Substitutions in a minibinder against a Capnocytophaga YopX domain protein

The target, a YopX protein domain-containing protein from Capnocytophaga: MSIINKIWKTEEKKLPCTNCIVFGNDNVIILDFVTYYESNTKKSSAEISPLCDTTISSILKYNPCENWVWVDIWNELIADGKQKFVCGEGSYGNEGFVACEDLEGNLIWGMFFDQTNPIAELKIIDNILIGITEHRESQIEINLKDITDIKFIIYDRD

The starting design, a minibinder of 66 residues: ESRRRRPKLNGAEIKFVKSLVSFFRSKFGSPSAFVFQVDDEVYLFLKVRKKGRVLFIIIPISREER

Predicted structure:
């Protein structure tokens, strides 16, 4: 059993404490998460993109403390009878996560975001998994045909 | 055959890359960034969009022997 699944299949679910995609085989894609604020329009936007790869073992070797964030599941969505998606919060109020499990509760992939706020609701439209944040102020969009294609949409304010 | 792929980095290399990305963001706003490998050489790629122009910055990254 992989390191991540030894942790994930406990009552205290954790993800690596960095913007990332972690896979059930301990492979990790580090994500670059950048927000922009344009003072002229007072609008915020964001970009999420793969930065580099690593492994759980490498993360633990170089950061023996504070490598993990506890996550709490707020909601779930079962799709195609083969996968379950879960979402919720990290340890701090501005953090969010989305994860995909098989039917046996093994992690297929998990995503931690340090800037999204908690993700409270999930839906799927045209192979896009959409996570709506706690106060419905933004959404995360994950292309299920290529989960490295991630968008964070910050809604316009009135 | 020369192909571009996303290399595996250790924690020290990731920390260094993140510090470089942060530095260039302070100078050029918010460039897109990724790390890639060609043969045995690793590079940080930055794409900067400024005033309708595109600038590419490529920085070689020293690998730690492990």
């Amino acid at each position: 059993m992989s390191i991540i699944n030894k942790i994930w299949k406990t009552e205290e679910k954790k993800l690596p404490c960095t913007n990332c995609i972690v896979f059930g085989n301990d492979n990790v894609i580090i994500l670059d998460f950048v927000t922009y604020y344009e003072s002229n329009t007072k609008k915020s936007s964001a970009e999420i993109s793969p930065l580099c790869d690593t492994t759980i073992s490498s993360i633990l070797k170089y950061n023996p403390c504070e490598n993990w964030v506890w996550v709490d599941i707020w909601n779930e969505l079962i799709a195609d009878g083969k996968q379950k998606f879960v979402c919720g919060e990290g340890s701090y109020g501005n953090e969010g996560f989305v994860a995909c499990e098989d039917l046996e509760g093994n992690l297929i992939w998990g995503m931690f975001f340090d800037q999204t706020n908690p993700i409270a609701e999930l839906k799927i439209i045209d192979n896009i998994l959409i996570g709506i944040t706690e106060h419905r102020e933004s959404q995360i969009e994950i292309n299920l045909k290529d989960i490295t294609d991630i968008k964070f949409i910050i809604y316009d304010r009135d | 055959e020369s192909r571009r792929r996303r290399p595996k980095l250790n924690g020290a290399e990731i920390k260094f890359v993140k510090s470089l990305v942060s530095f260039f963001r302070s100078k050029f706003g918010s460039p897109s960034a990724f790390v890639f490998q060609v043969d045995d050489e690793v590079y940080l790629f930055l794409k900067v969009r400024k005033k309708g122009r595109v600038l590419f910055i490529i920085i070689p990254i020293s690998r730690e022997e492990r």

The site centres on the target strand running from Pro50 to Thr55. Binder Pro7 and Leu9 form main-chain hydrogen bonds with target Asp53, and binder Val35 does the same with target Leu51. Binder Arg6 lies along this strand and forms a salt bridge with target Asp53, while binder Leu9, Ile14 and Val35 gather around target Cys52. On one flank, the binder's first helix begins beside target Tyr62. On another, binder Arg25 pairs with target Asp32, and binder Ser30 meets target Tyr36.

All structures and outcomes here reflect a computational prediction of the interface, and none is a laboratory measurement. Each mutant is made from and compared with the reference, meaning the best design so far. Substitutions are always in the binder.

1. With alanine in place of Pro7, in the opening loop, predicted affinity increases. Both residues make the same main-chain hydrogen bond with target Asp53, and neighbouring binder Lys8 gives up its contact with target Thr55, so the contacts do not explain the gain. Possibly the loop settles more easily without the proline ring restricting its backbone. This mutant becomes the reference.

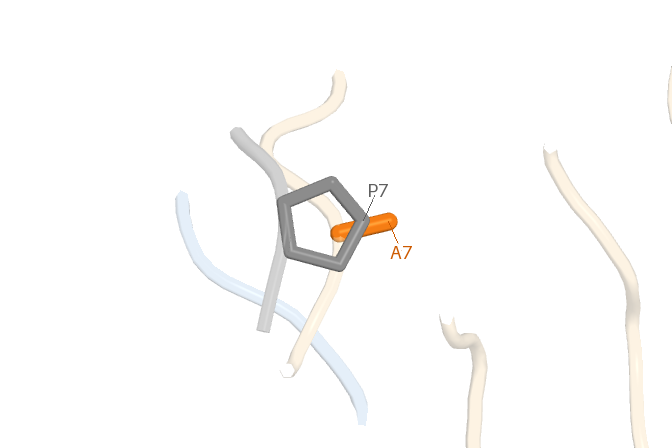
Alanine (orange) in place of Pro7 (gray), with no target residue, blue in these close-ups, near enough to be drawn. Throughout, dashed lines are the polar contacts of just the one model drawn; the text goes by what most predictions agree on, which may be fewer bonds.

2. Glycine in place of Lys8, together with tyrosine in place of Ser30, decreases predicted affinity sharply. In the reference these loop residues rest against target Asp53 and Tyr36 respectively, but the mutant cannot be placed reliably on the target. Glycine may loosen the opening loop, or tyrosine may be too large for the serine's place. The two effects cannot be separated.

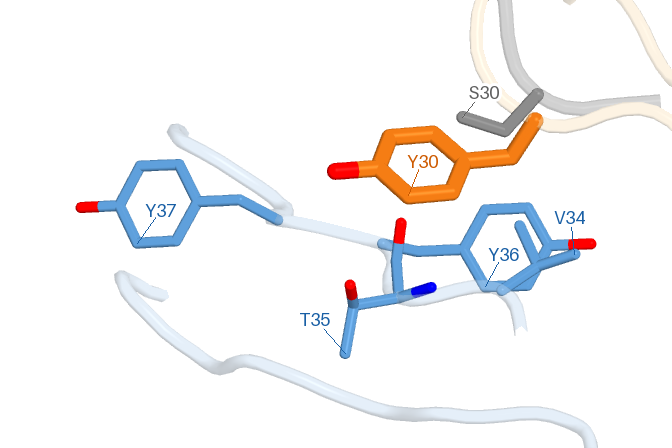
Tyrosine in place of Ser30, overlaid on the reference pose, with target Val34, Thr35, Tyr36 and Tyr37.

3. Glutamine in place of Glu64 leaves predicted affinity essentially unchanged. Neither side chain keeps a lasting contact with the target from this position in the binder's tail, so removing the negative charge appears to matter little. The reference keeps Glu64.

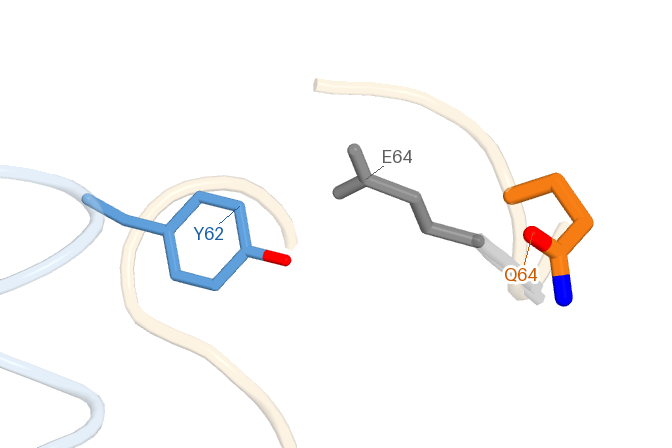
Glutamine in place of Glu64, with target Tyr62.

4. With histidine in place of Glu64, predicted affinity again holds about level. The imidazole ring grazes target Tyr62, where glutamate has no stable contact, but so light a touch seems to add little. The substitution is not kept.

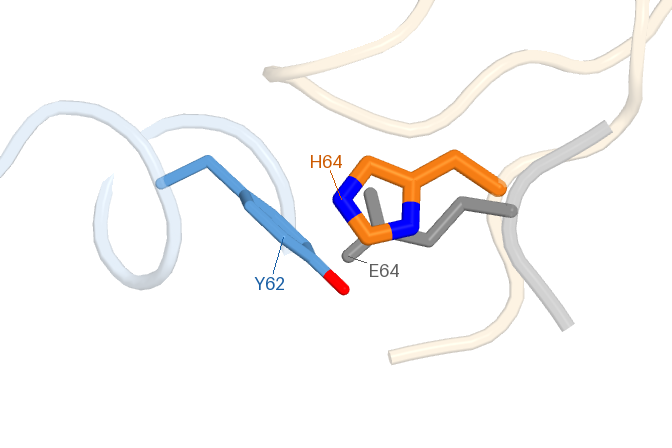
Histidine in place of Glu64, with target Tyr62.

5. This mutant has arginine in place of Leu9 and leucine in place of Val35, and its predicted affinity decreases greatly. Both original residues press against target Cys52 while their backbones bond to the central strand. The mutant has no dependable binding position. A charge brought into this nonpolar cluster could be responsible, as could a longer side chain where the β-branched valine suits the binder's first strand.

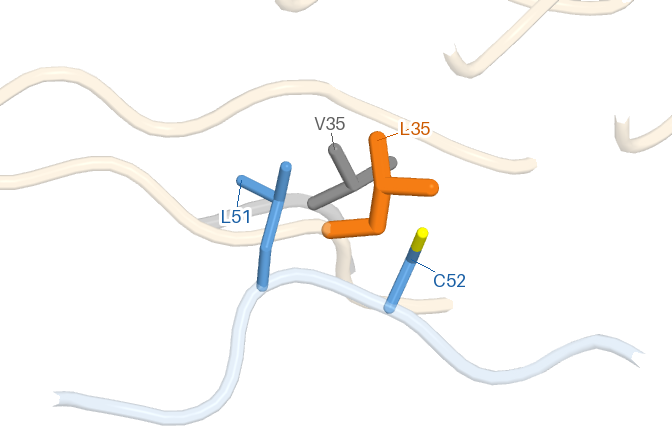
Leucine in place of Val35, overlaid on the reference pose, with target Leu51 and Cys52.

6. Aspartate in place of Arg66, the last residue of the chain, increases predicted affinity. Arginine only skims target Tyr62, whereas aspartate forms a hydrogen bond with it. A carboxylate is a good acceptor for a phenolic hydroxyl, which plausibly accounts for the gain, even though binder Ser30 loses its backbone hydrogen bond to target Tyr36. Asp66 is carried forward.

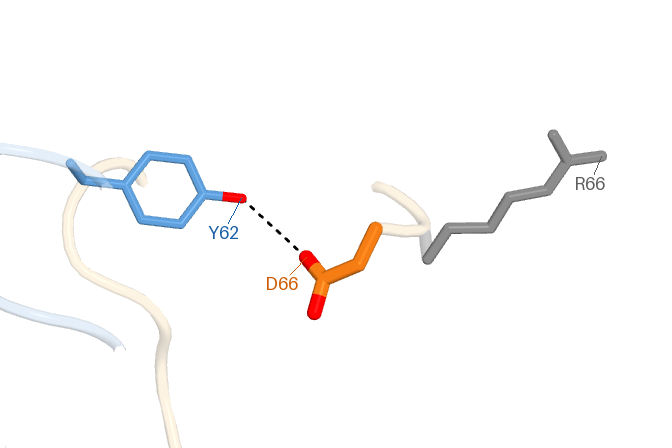
Aspartate in place of Arg66, with target Tyr62.

7. With aspartate in place of Ala12, early in the first helix, predicted affinity decreases. Either residue lies against target Tyr62, and binder Ser30 even recovers its bond to target Tyr36. The likely cost is that a carboxylate must shed water to sit against an aromatic ring, where a methyl group pays little penalty. Ala12 stays.

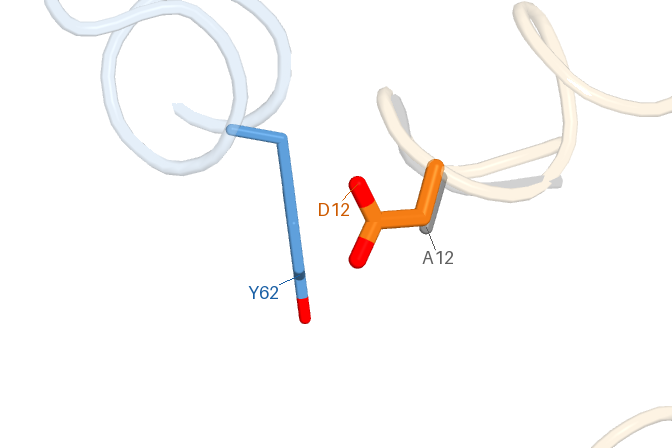
Aspartate in place of Ala12, with target Tyr62.

8. Alanine in place of Ile14 brings a large decrease in predicted affinity. Isoleucine reaches from the first helix to target Cys52 and Thr54, while alanine scarcely reaches the cysteine and probably leaves a gap. Binder Gly11 gains a backbone hydrogen bond to target Asn63, but binder Ser32 and Arg49 lose their polar links to target Glu47, and binder Ala33 its bond to target Asp32, suggesting a wider shift in the interface.

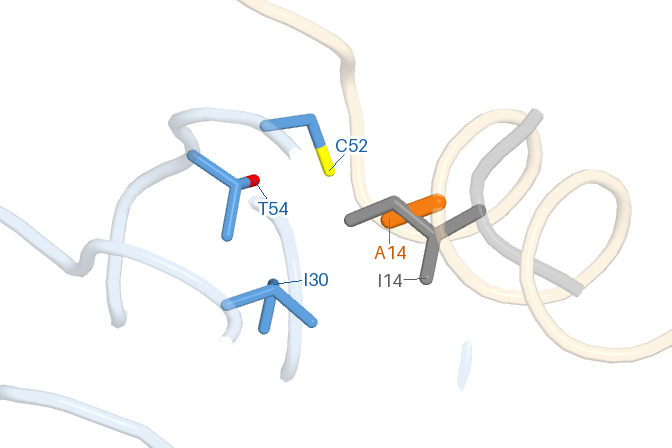
Alanine in place of Ile14, with target Ile30, Cys52 and Thr54.

9. When tyrosine in place of Leu9 is combined with glycine in place of Ala33, predicted affinity decreases steeply. In the reference, Leu9 fits against target Cys52, and Ala33, in the first strand, bonds through its backbone to target Asp32. No convincing complex emerges for the mutant. The aromatic ring may crowd the cluster, or glycine may weaken the strand. Both Leu9 mutants fare badly, but each carries a second substitution.

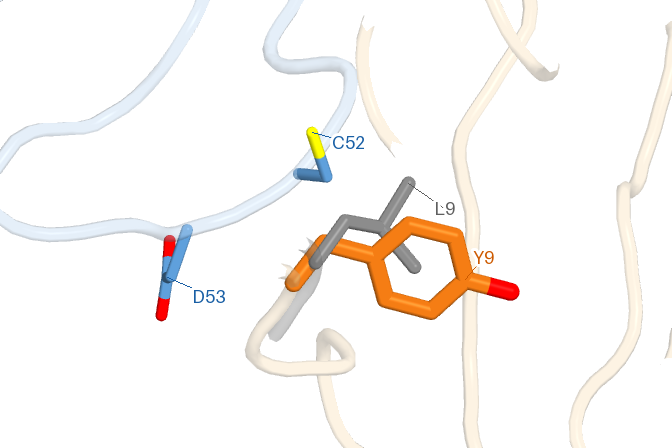
Tyrosine in place of Leu9, with target Cys52 and Asp53.

10. Arginine in place of Ala7 and phenylalanine in place of Arg25 together decrease predicted affinity by a wide margin. The binder's placement becomes uncertain, so new contacts cannot be described. Phenylalanine cannot reproduce the salt bridge from the first helix to target Asp32, and a long charged side chain at position 7 may disturb the main-chain bond to target Asp53. Either could dominate.

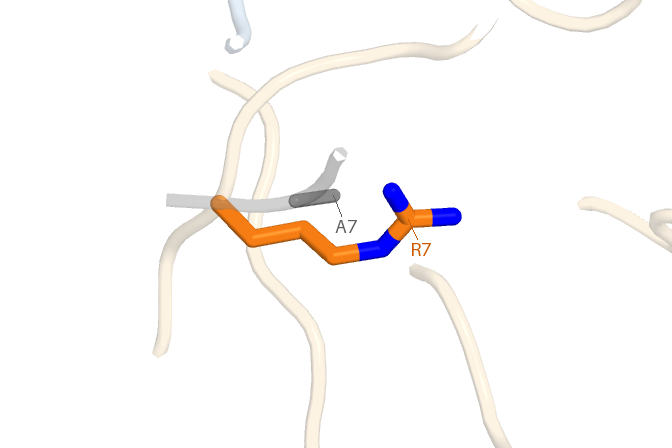
Arginine in place of Ala7, overlaid on the reference pose, with no target residue near enough to be drawn.

11. With alanine in place of Gly11 and leucine in place of Pro31, predicted affinity increases. Position 11 exchanges a backbone hydrogen bond to target Ser58 for packing against target Tyr62, and loop position 31 moves its faint contact from target Asp32 to Tyr36. Binder Ile14 now also meets target Ile30, although binder Ser32 and Ala33 lose their hydrogen bonds to the target. Added nonpolar contact and alanine's preference for helices may both help, but neither substitution is tested alone. Both enter the reference.

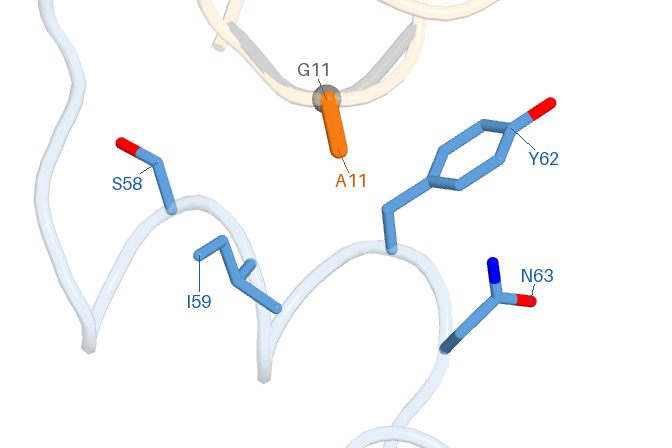
Alanine in place of Gly11, with target Ser58, Ile59, Tyr62 and Asn63.

12. Histidine in place of Arg6, paired with lysine in place of Arg25, decreases predicted affinity sharply. Histidine still lies along target Pro50, Leu51 and Cys52 and bonds to the proline's backbone, but it lacks arginine's contact with target Ile29 and its salt bridge with target Asp53. Lysine keeps the salt bridge with target Asp32 and loses the packing against target Val34. Each loss could contribute.

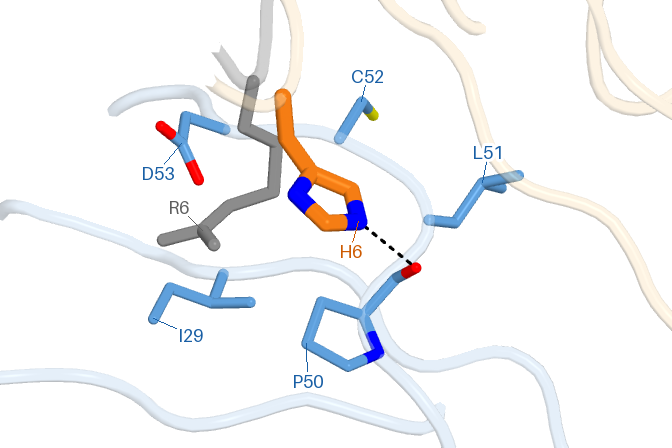
Histidine in place of Arg6, with target Ile29, Pro50, Leu51, Cys52 and Asp53.

13. With lysine in place of Arg25 alone, predicted affinity decreases. Again the salt bridge survives and the contact with target Val34 goes, and new hydrogen bonds from binder Ser30 and Ala33 do not make up the difference. Arginine's broad guanidinium group seems to offer something beyond charge. Since the preceding double mutant falls further, the shorter, mostly neutral histidine at position 6 probably has a cost of its own. Both arginines stay.

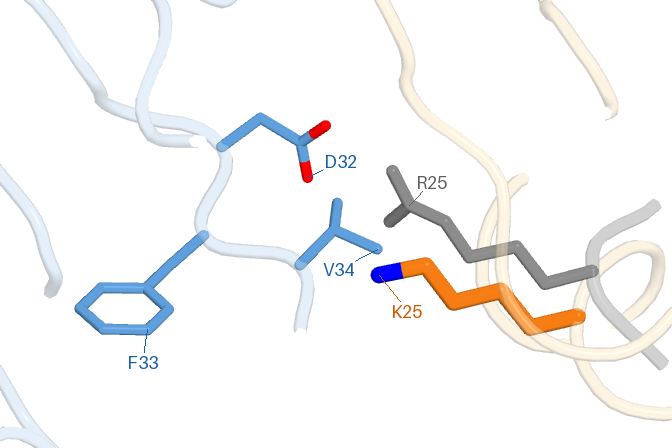
Lysine in place of Arg25, with target Asp32, Phe33 and Val34.

14. Leucine in place of Ile14, with alanine in place of Phe34, increases predicted affinity. Leucine touches target Ile30, Cys52 and Thr54 more lightly than isoleucine does, and also brushes target Tyr62. Position 34, in the first strand, stays in marginal contact with target Pro50 and Leu51. Elsewhere, binder Ala11 gains packing against target Ser58, and binder Ser30 and Ala33 bond to target Thr35 and Asp32 respectively, while binder Arg25 leaves target Val34. The gain may come from this resettling, and cannot be assigned to either substitution. Both are carried forward.

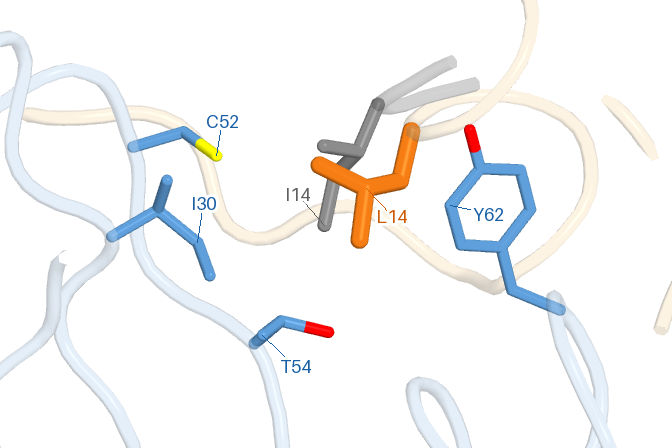
Leucine in place of Ile14, with target Ile30, Cys52, Thr54 and Tyr62.

15. With asparagine in place of Val17, in the first helix, predicted affinity decreases. Valine makes a glancing contact with target Leu51 that asparagine does not maintain, although binder Leu14 rests more firmly on target Tyr62. A polar amide is probably a poor neighbour for the target's leucine, and asparagine may also weaken the helix.

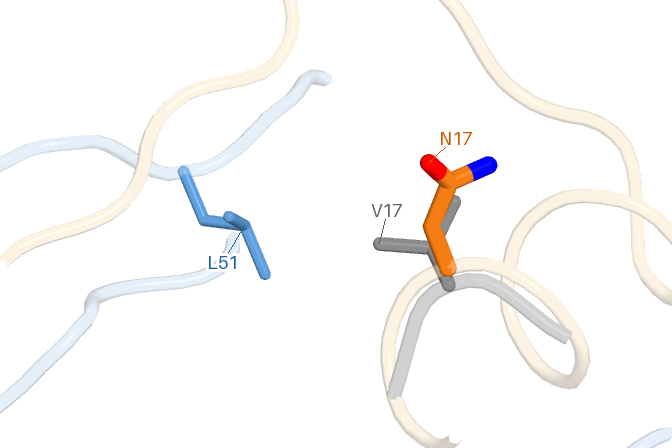
Asparagine in place of Val17, with target Leu51.

16. Glycine in place of Ser32 and valine in place of Leu55 produce a decrease in predicted affinity. Position 32 keeps a faint contact with target Asp32 but loses that with target Tyr36, and binder Ser30 no longer bonds to target Thr35. Position 55, in the third strand, has no regular target contact in either form. A more flexible first strand or altered packing within the binder could be the cause.

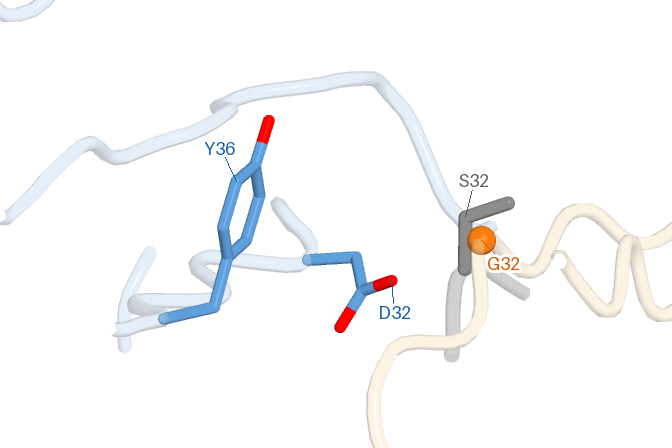
Glycine in place of Ser32, with target Asp32 and Tyr36.

17. Phenylalanine in place of Leu14 decreases predicted affinity. The ring makes fuller contact with target Ile30, Cys52 and Thr54 and extends to target Ile59. However, although binder Asn10 gains contact with target Tyr62, binder Lys15 loses it, and binder Ala11 parts from target Ser58. The larger side chain appears to improve its own packing at the expense of the surrounding helix. Leu14 stays.

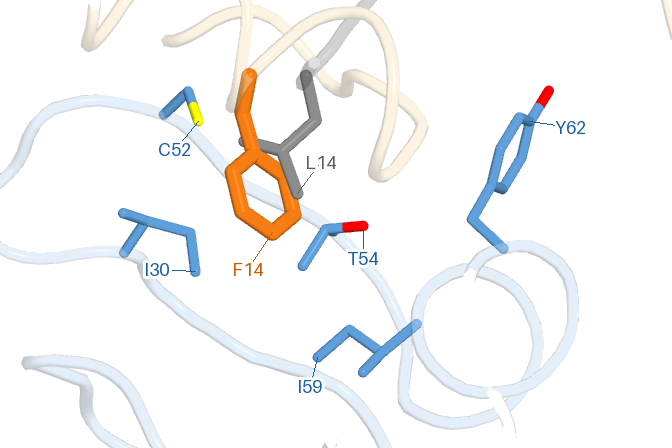
Phenylalanine in place of Leu14, with target Ile30, Cys52, Thr54, Ile59 and Tyr62.

18. With asparagine in place of Ala7, predicted affinity decreases greatly. The main-chain hydrogen bond to target Asp53 disappears, and adjacent binder Arg6 comes away from target Ile29, Pro50 and Cys52. New contacts from binder Lys8 to target Asn27 and from binder Arg49 to target Tyr36 do not compensate. Asparagine may favour a different loop conformation, disrupting a pairing that both proline and alanine allow.

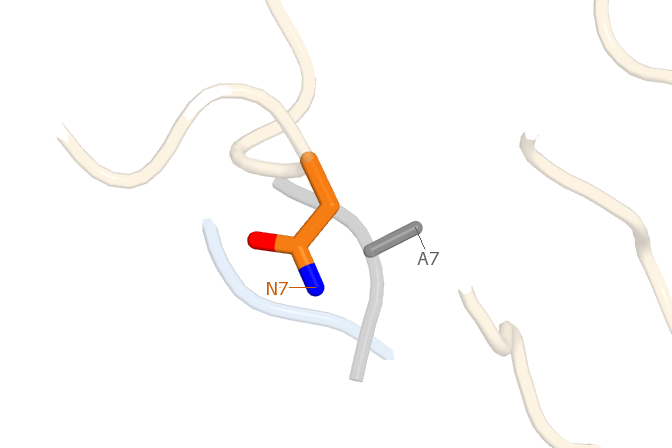
Asparagine in place of Ala7, with no target residue near enough to be drawn.

19. Alanine in place of Ser22 makes no appreciable difference to predicted affinity. Neither residue at this helix position engages the target consistently, and closer packing of binder Leu14 against target Tyr62 brings no evident benefit. The reference keeps Ser22.

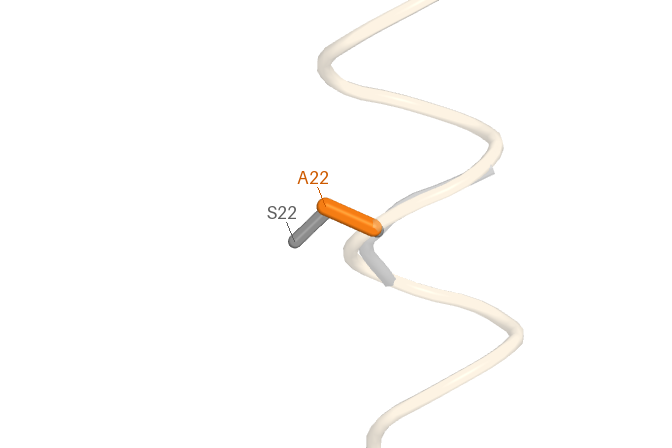
Alanine in place of Ser22, with no target residue near enough to be drawn.

The best design overall is mutant 14: ESRRRRAKLNAAELKFVKSLVSFFRSKFGSLSAAVFQVDDEVYLFLKVRKKGRVLFIIIPISREED

It differs from the start by Ala7, Ala11, Leu14, Leu31, Ala34 and Asp66. Its predicted affinity is much higher than that of the starting design, and its interface is modelled with confidence.

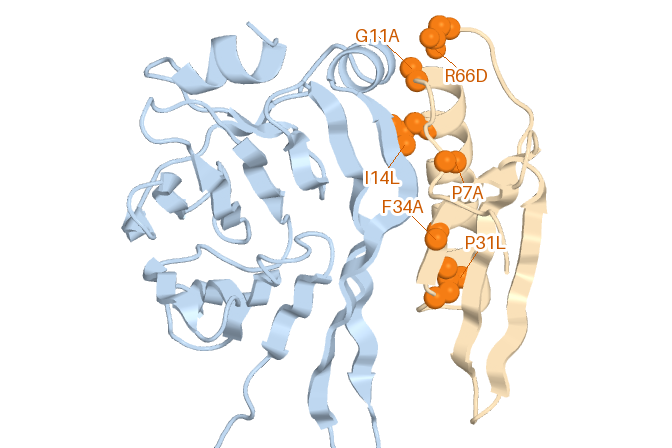
The final complex, with the target in pale blue, the binder in pale orange and the side chains that differ from the start as orange spheres.

Against this target, the predictions favour a binder that pairs its backbone with the central strand, through positions 7 and 9 at target Asp53 and position 35 at target Leu51. Alanine is the best residue tried at position 7. Around target Cys52 they favour medium-sized aliphatic side chains, as in binder Leu9, Leu14 and Val35, with nonpolar Val17 beside target Leu51. Position 14 accepts isoleucine or leucine, while alanine appears too small and phenylalanine too large. The evidence for positions 9 and 35 rests on their contacts and on double mutants.

Around this centre, the predictions favour arginine at binder positions 6 and 25, opposite target Asp53 and Asp32, and the best design also pairs binder Arg49 with target Glu47. Target Tyr62 is best met by small nonpolar residues at binder positions 11 and 12 and a hydrogen-bonding aspartate at 66, whereas positions 22 and 64 are indifferent to the substitutions tried. The changes to avoid are asparagine at 7 or 17, aspartate at 12 and lysine at 25. Glycine at 8, 32 or 33 also deserves caution, though each is seen only alongside another substitution.